Student: The binder covers a patch of helices, loops and a little strand on its target, endonuclease V from Methanomicrobiales.

The target sequence is: MRDRCGCGRGETMPEIRFIGGMDAFYTPGEIGVGVVAVFTFPELEVVEHAVACRHVLFPYVPGLFAFRELPLCLAACEKLSTQPDLLLVNGHGYAHPERFGIACHAGALLAIPTIGVASRPLSGKSAYPDYHRGSSTPLVDGGEQVGMVVRTREGSRPVYVSAGYCTTLPFAVKITLATAREQRLPRPIHSADVLARKLGRDLVSQA

The starting design, a 79-residue minibinder, is: MSRRRREELLERILRFYARVLRALTRRHDELYRALKRNRGNPRRARRLERRIEGVEKAYPVTYREFEETYRRLREVRRE

Structure prediction before any mutation:
């Protein structure tokens, strides 16, 4: 599992000029809307959004959950003109029962470093972090730290950060805090989320 | 995305779906063996049968994705 995230292990992380954010929205009719948003880094100015819509036919199979979202992520990224140097995925990386969540899968397939920034826990337990921005606590599963629970915005629920493909946890936390400005989620993920929801609502309205 | 980058992506996706198909086959075998061992326990047998059905539903969907990925790869290579 961890050997899949070994690309560039022990090496300096590449310089990041473009940073992406990925999220998806699902309609009641089993249509998924995947969005990837590309921003400059560190300025965080929007460069491009790419969108993919697909029927989601894969059933829920324990241990294979990522296979419902992964085709959407890949299809959206395939449409990008500007390739991100790092992709922030709304989902988990190492903080996963298999220690290889959707952020890891997406990164390995796209050959792009990734980190997972999830809205909800999946694996592990933690103390709740302090109220102040920047406060964090370890996310621990089976005696192993698999992520960090991070307060990105006072008054908001924390986010669940884990390493993805070819990234480390300290780096993932640093980037999460650097990109989560006015919202609890990183700006690229928030931007993707807003567009995915808007397009998903539009599809439902046309039905 | 460049043609070359797209081709490389599709090759990785194809291998990924091949791995998923093999994993589903292994899981099906494991569940079926467990079902045989638990035929005398109706509650356990019923749970195992439901899990087998899930795997059986997932396989043709995954196989379709594998075939579609292969078709797309051939198209990219012809460009």
């Amino acid at each position: 599992m961890r050997d899949r995230c070994g690309c560039g292990r022990g090496e300096t992380m590449p310089e990041i000029r473009f940073i992406g954010g990925m999220d998806a929205f699902y309609t009641p009719g089993e249509i998924g809307v995947g969005v990837v948003a590309v921003f400059t880094f560190p300025e965080l100015e929007v460069v491009e959004h790419a969108v993919a819509c697909r029927h989601v036919l894969f059933p829920y199979v324990p241990g294979l959950f990522a296979f419902r979202e992964l085709p959407l992520c890949l299809a959206a990224c395939e449409k990008l003109s500007t390739q991100p140097d790092l992709l922030l995925v709304n989902g988990h990386g190492y903080a996963h029962p298999e220690r290889f969540g959707i952020a890891c899968h997406a990164g390995a397939l796209l050959a792009i470093p990734t980190i997972g920034v999830a809205s909800r826990p999946l694996s592990g337990k933690s103390a709740y972090p302090d109220y102040h921005r920047g406060s964090s606590t370890p996310l621990v599963d089976g005696g192993e730290q698999v992520g960090m629970v991070v307060r990105t915005r006072e008054g908001s629920r924390p986010v669940y950060v884990s390493a993805g493909y070819c990234t480390t946890l300290p780096f993932a936390v640093k980037i999460t805090l650097a990109t989560a400005r006015e919202q609890r989620l990183p700006r690229p993920i928030h931007s993707a989320d807003v567009l995915a929801r808007k397009l998903g609502r539009d599809l439902v309205s046309q039905a | 995305m460049s043609r070359r980058r797209r081709e490389e992506l599709l090759e990785r996706i194809l291998r990924f779906y091949a791995r998923v198909l093999r994993a589903l086959t292994r899981r099906h075998d494991e569940l079926y063996r467990a079902l045989k061992r638990n035929r005398g326990n109706p509650r356990r047998a019923r749970r195992l049968e439901r899990r087998i059905e899930g795997v059986e539903k997932a396989y043709p969907v995954t196989y379709r994705e594998f075939e579609e990925t292969y078709r797309r790869l051939r198209e990219v290579r012809r460009e």

How do they meet?

Tutor: Every structure and binding outcome here is a computational prediction, not a measurement. The binder's first helix lies across the target's Leu64, Phe67, Leu74 and Leu109, while its second meets Leu57, Phe58 and Pro59. Salt bridges reach the target's Arg54 and Glu78. Each candidate is compared with the incumbent, the best design so far.

Student: Would a candidate with arginine in place of Leu10 and methionine in place of Arg12 outcompete the incumbent?

Tutor: No, it is predicted to lose badly. The binder's Leu10 only grazes the target's Glu78, but Arg12 rests against the target's Leu109 and hydrogen-bonds to its backbone. Methionine's side chain cannot donate that bond, a possible cause, though the mutations come together and the candidate has no reliable pose.

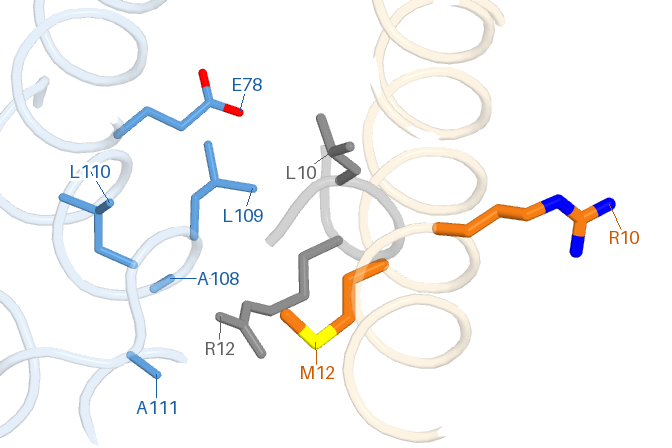
Arginine at 10 and methionine at 12, overlaid on the earlier pose near target Glu78 and Leu109, with old side chains gray, new ones orange and target residues blue. Throughout, dashed lines are the polar contacts of just the one model drawn; the description keeps to bonds found in a majority of the models.

Student: Does tyrosine in place of Arg6, with valine in place of Ile13, help or hurt?

Tutor: It hurts predicted binding greatly. The binder's Arg6 holds the target's Glu78 by a salt bridge and a backbone hydrogen bond, while Ile13 sits against the target's Leu74. Tyrosine removes the charge and valine shortens the hydrophobic reach; either could matter.

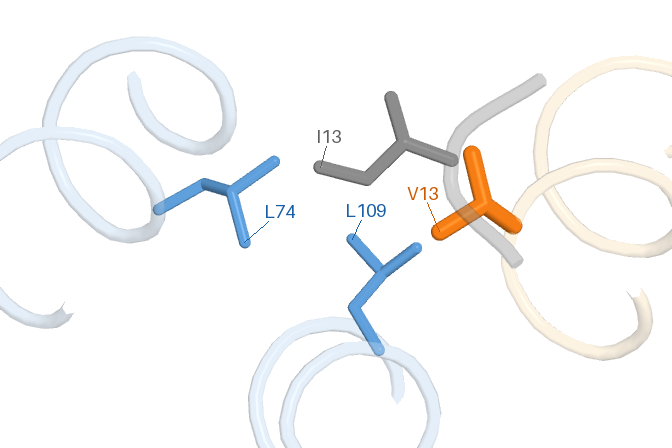
Valine in place of Ile13, beside target Leu74 and Leu109.

Student: If we put histidine in place of Arg6 and aspartate in place of Val20, do we lose affinity?

Tutor: Yes, predicted affinity falls. Histidine, shorter and mostly neutral, is a poor substitute in the salt bridge to the target's Glu78. Aspartate brings charge to where the binder's Val20 meets the target's Phe67 ring. Both are plausible costs, but no dependable pose emerges to distinguish them.

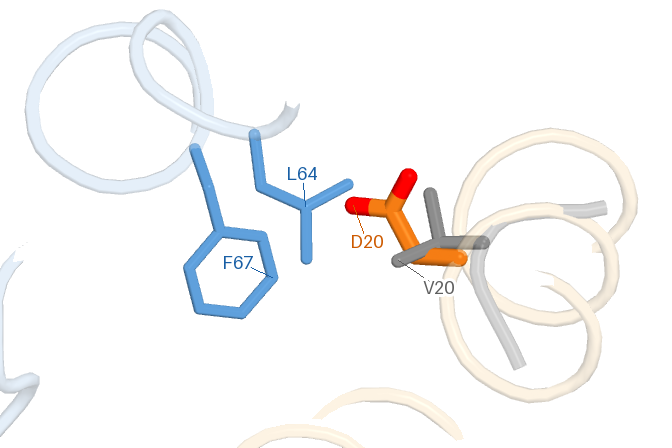
Aspartate in place of Val20, beside target Leu64 and Phe67.

Student: Judge glutamate in place of Leu10 with lysine in place of Arg12: does binding drop?

Tutor: Yes, it drops steeply in the prediction. Glutamate could repel the target's nearby Glu78. Lysine keeps the positive charge but may not reproduce arginine's bond to the backbone of the target's Leu109. Neither mutation can be blamed alone.

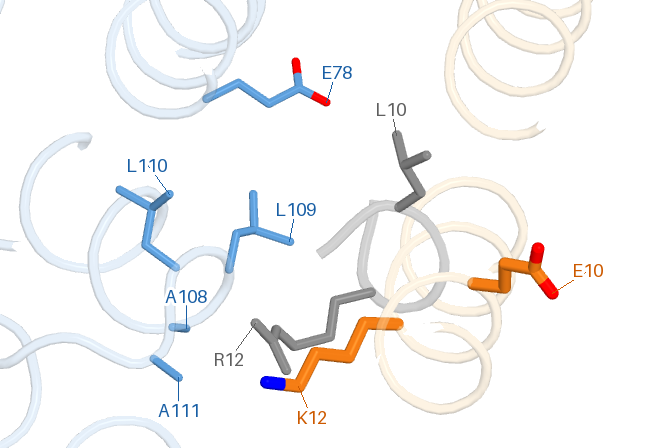
Glutamate at 10 and lysine at 12, overlaid on the earlier pose near target Glu78 and Leu109.

Student: What is your best estimate for leucine in place of the binder's Val61: does it strengthen, weaken or preserve binding?

Tutor: It weakens it greatly, by this estimate. That valine, on the second helix, nestles against the target's Leu57 and Phe58. Leucine is also hydrophobic but longer and differently branched, so I infer that shape matters here.

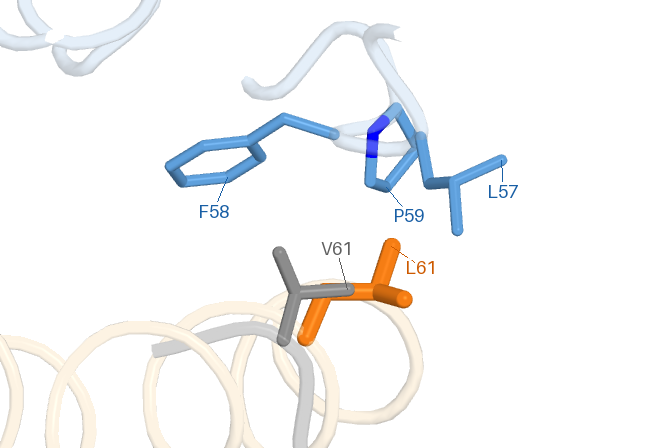
Leucine in place of binder Val61, beside target Leu57, Phe58 and Pro59.

Student: Would tyrosine in place of Ile13, with asparagine in place of Thr62, outcompete the incumbent?

Tutor: No, it plausibly loses by a wide margin. A bulky ring may not fit where the binder's Ile13 meets the target's Leu74. The binder's Thr62 only brushes the target's Phe58, but its replacement could also contribute.

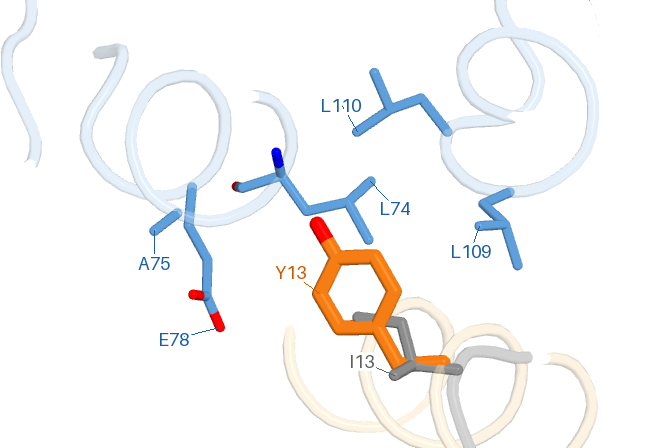
Tyrosine in place of Ile13, overlaid on the earlier pose near target Leu74, Glu78 and Leu109.

Student: Does lysine in place of Arg19 help or hurt?

Tutor: Neither, as predicted. Neither side chain keeps a steady contact with the target from this first-helix position, and the charge is unchanged. Elsewhere, the binder's Arg6 loses its hydrogen bond to the backbone of the target's Glu78, at no evident cost. The incumbent stays.

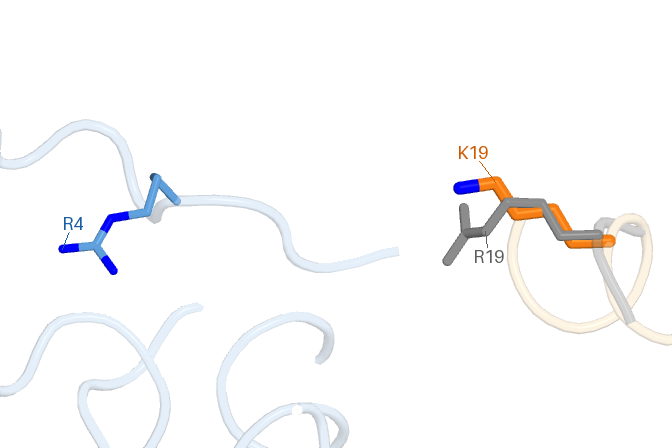
Lysine in place of Arg19, shown with target Arg4.

Student: If we put histidine in place of Arg5, do we lose affinity?

Tutor: Yes, computed affinity falls sharply. The binder's Arg5, early in the first helix, lies against Gln83 in a target loop. A short ring may fail to replace that long, flexible side chain, though this one contact hardly explains so large a loss.

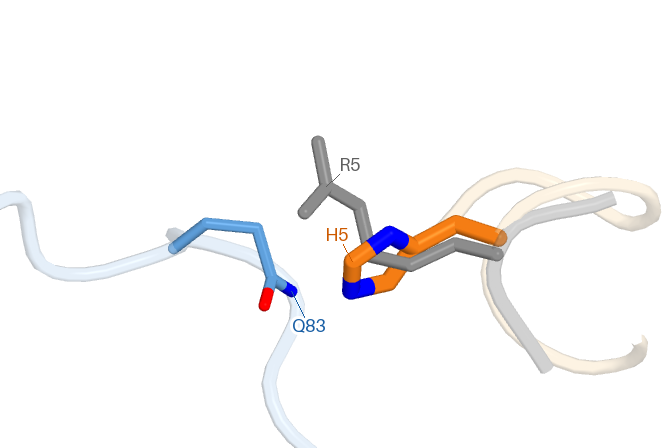
Histidine in place of Arg5, beside target Gln83.

Student: Judge glycine in place of Arg5: does binding drop?

Tutor: Yes, it is expected to drop, though less than with histidine. Glycine leaves no side chain to meet the target's Gln83 and can loosen a helix. Both results suggest that arginine's reach or charge is useful, but neither candidate settles into a trustworthy pose.

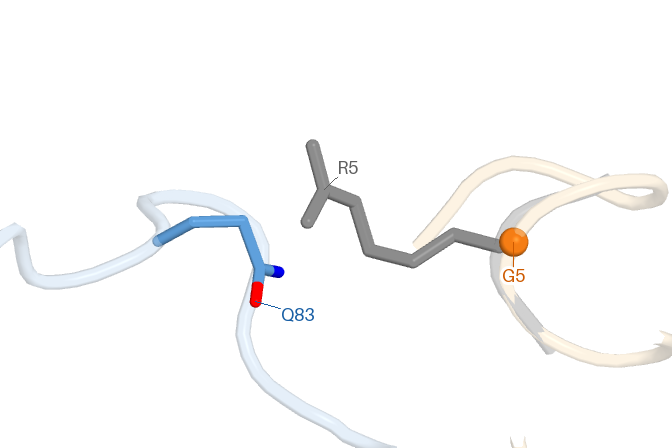
Glycine in place of Arg5, beside target Gln83.

Student: By your best estimate, does methionine in place of Arg27 strengthen, weaken or preserve binding?

Tutor: It strengthens it, by this estimate, and this candidate becomes the incumbent. The binder's Arg27, far along the first helix, just skims the target's Pro62. Methionine lightly touches the target's Val61, Pro62 and Leu64, so an uncharged, flexible chain probably suits this hydrophobic loop better. The gain comes even though the binder's Arg6 loses its backbone hydrogen bond to the target's Glu78.

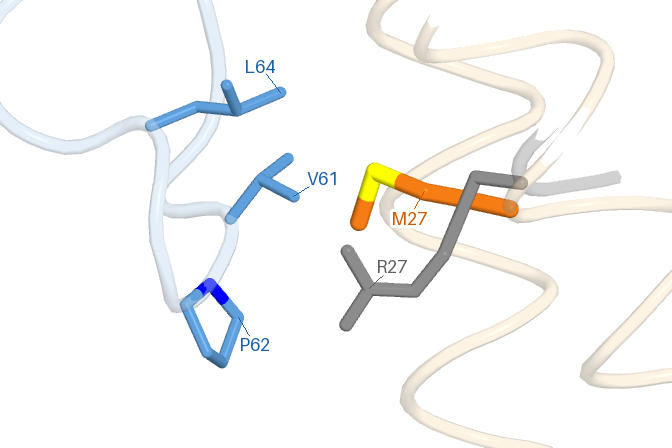
Methionine in place of Arg27, beside target Val61, Pro62 and Leu64.

Student: With Met27 carried forward, would methionine in place of Arg12 and serine in place of Gly54 outcompete the incumbent?

Tutor: No, the prediction puts it far behind. The binder again gives up the arginine that bonds to the target's Leu109 backbone. Serine also adds bulk where the binder's Gly54, on the second helix, passes close to the target's Pro59 and Val61. Arg12 looks important, but it has only changed alongside other residues.

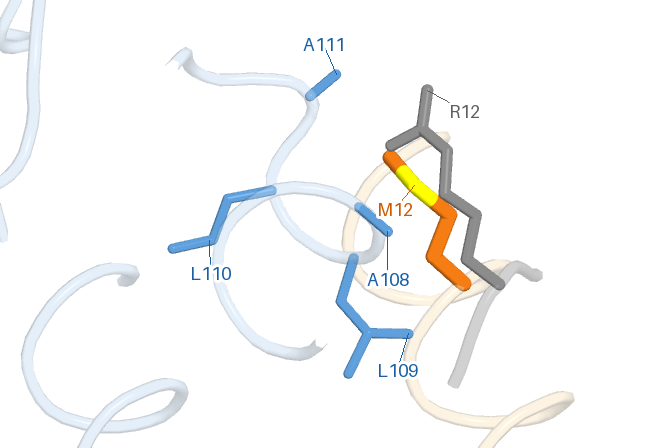
Methionine in place of Arg12, beside target Ala108, Leu109 and Leu110.

Student: Does glycine in place of Arg5, with valine in place of Ala58, help or hurt?

Tutor: It hurts severely in the model. Glycine at 5 is already unfavorable alone in the starting design. The binder's Ala58 fits against the target's Phe58 and Pro59, where valine may add crowding, though its share is uncertain.

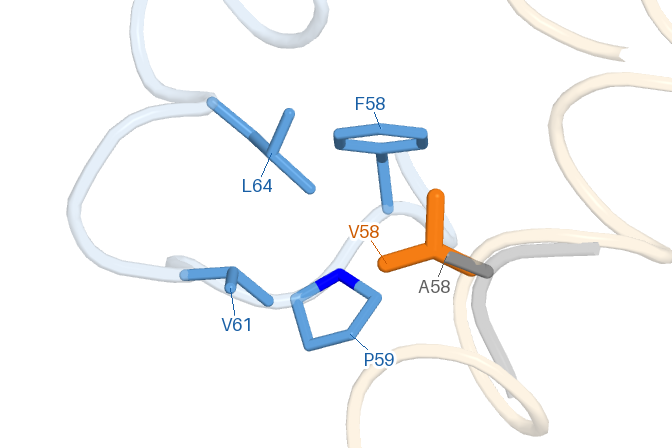
Valine in place of Ala58, beside target Phe58 and Pro59.

Student: If we put phenylalanine in place of the binder's Val61, do we lose affinity?

Tutor: Yes, a great deal of predicted affinity. As with leucine, the binder has no convincing placement. The spot against the target's Leu57 and Phe58 seems to have little room beyond what valine fills.

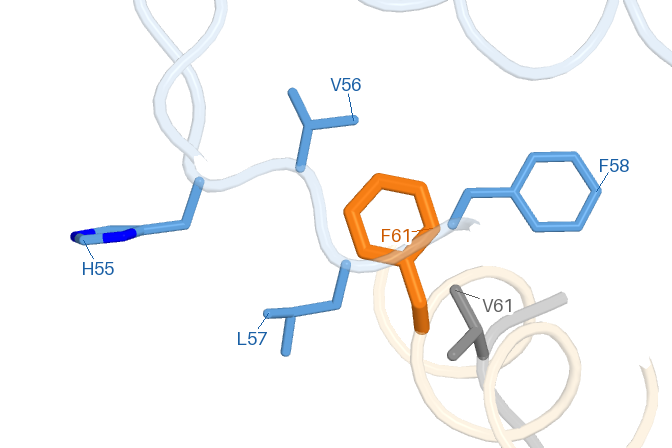
Phenylalanine in place of binder Val61, beside target Val56, Leu57 and Phe58.

Student: Judge phenylalanine in place of Val20: does binding drop?

Tutor: Yes, modelled binding drops a long way. The binder's Val20 touches the target's Phe67, and pairing two aromatic rings might sound attractive. Perhaps the rigid ring is too broad for this space, though the new contacts cannot be resolved.

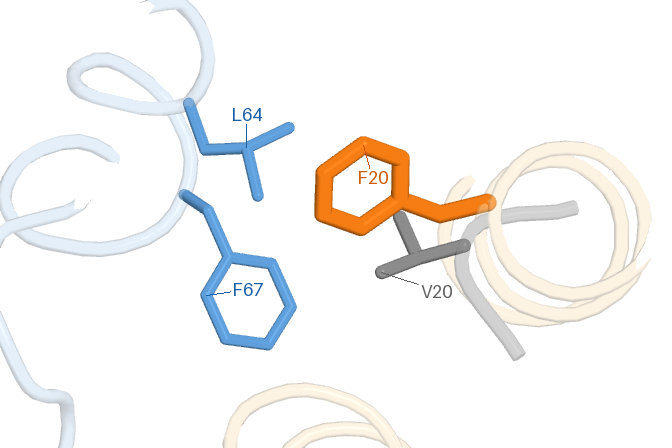
Phenylalanine in place of Val20, beside target Leu64 and Phe67.

Student: What is your best estimate for glutamate in place of Phe16 with leucine in place of Val20?

Tutor: Binding strengthens greatly, by this estimate, making this the new incumbent. The binder's Phe16 lies against the target's Phe67, Leu70 and Leu109. Glutamate gives up Leu70 but keeps the other two and adds a salt bridge to the target's Arg4. Where valine meets only the target's Phe67, Leu20 also reaches its Phe58 and Leu64.

Elsewhere, the binder's Arg6 regains its backbone hydrogen bond to the target's Glu78, and Leu24 loses contact with the target's Leu64. The new charge pair and broader hydrophobic contact could both contribute, but neither mutation is tested alone.

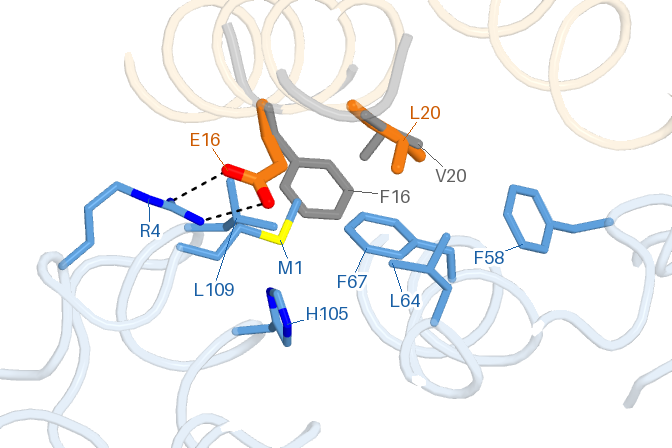
Glutamate at 16 and leucine at 20, beside target Arg4, Phe58, Leu64, Phe67 and Leu109.

Student: Keeping Leu20 and Met27, would proline in place of Glu16 outcompete the incumbent?

Tutor: No, it plausibly falls far short. Proline cannot form the salt bridge to the target's Arg4, and it tends to kink a helix. It may disturb the whole contact with the target's Phe67 and Leu109, so this does not reveal the salt bridge's own worth.

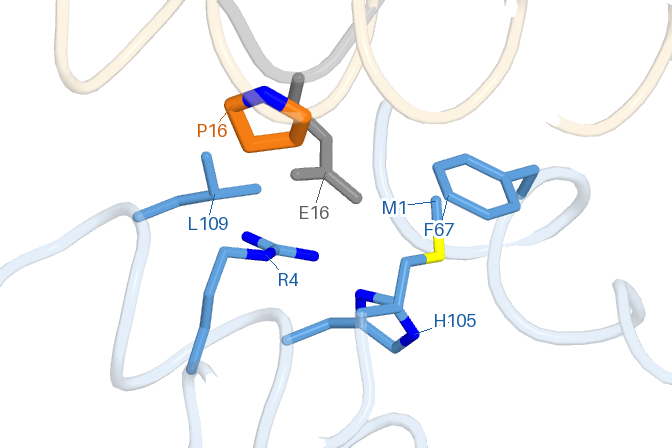
Proline in place of Glu16, overlaid on the earlier pose near target Arg4, Phe67 and Leu109.

Student: In this incumbent, does phenylalanine in place of the binder's Val61 help or hurt?

Tutor: It hurts predicted binding heavily here too. Valine still sits against the target's Leu57 and Phe58, and the first-helix mutations apparently make no room for a ring.

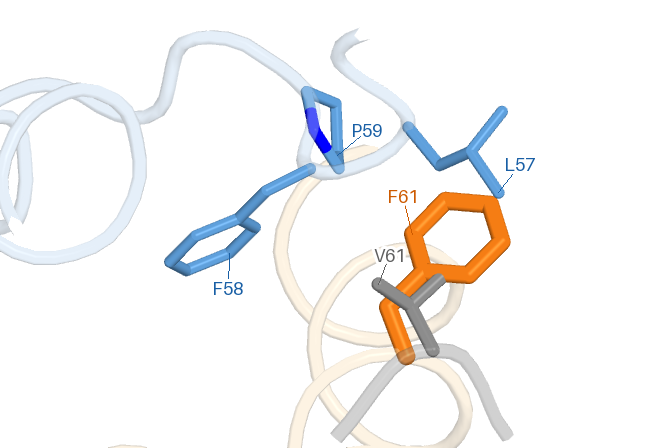
Phenylalanine in place of binder Val61, beside target Leu57, Phe58 and Pro59.

Student: If we put phenylalanine in place of both Leu9 and Val61 in the binder, do we lose affinity?

Tutor: Yes, the expected loss is large. The binder's Leu9 tucks against the target's Glu78, Leu109 and Leu110, where a ring might crowd. But phenylalanine at 61 causes a large predicted loss by itself, so we learn little about position 9.

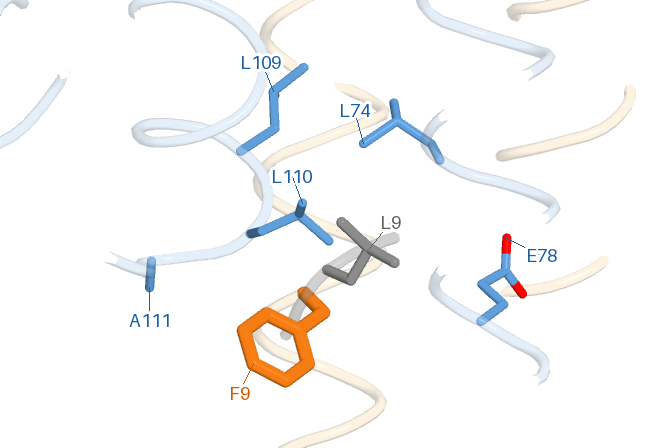
Phenylalanine in place of Leu9, overlaid on the earlier pose near target Glu78, Leu109 and Leu110.

Student: Which design comes out best overall?

Tutor: The one carrying Glu16, Leu20 and Met27. It is predicted to bind far better than the starting design, with a confidently modelled interface.

Its sequence is: MSRRRREELLERILREYARLLRALTRMHDELYRALKRNRGNPRRARRLERRIEGVEKAYPVTYREFEETYRRLREVRRE

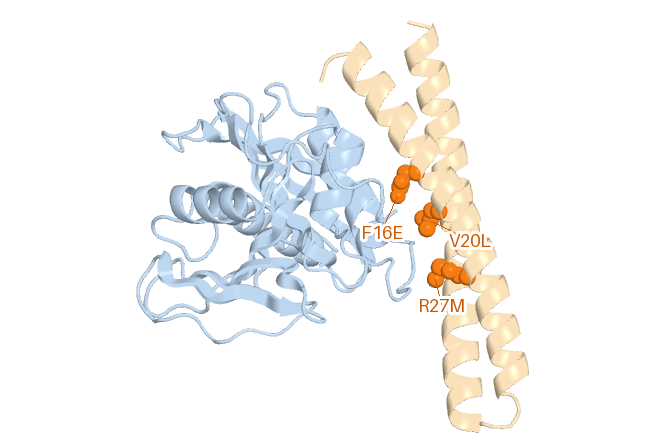
The whole final complex, with the target pale blue, the binder pale orange and side chains that differ from the start as orange spheres.

Student: So what does this target want from a binder?

Tutor: The predictions favor well-fitted, nonaromatic hydrophobic side chains. On the binder's first helix, Leu9 and Ile13 cover the target's Leu109, Leu110 and Leu74, Leu20 spans its Phe58, Leu64 and Phe67, and Met27 rests on its Leu64. On the second helix, compact Ala58 and Val61 cover the target's Leu57, Phe58 and Pro59.

Around these, the favored design pairs charges: the binder's Glu16 with the target's Arg4, Glu65 with its Arg54, and Arg6 and Arg72 with its Glu78. It also keeps Arg5 against the target's Gln83 and Arg12 bonded to the target's Leu109 backbone, although the evidence for Arg6 and Arg12 comes from paired mutations. Binder position 19 tolerates lysine in the starting design.

The predictions argue against leucine or phenylalanine at binder position 61, phenylalanine at 20, proline at 16, and histidine or glycine at 5.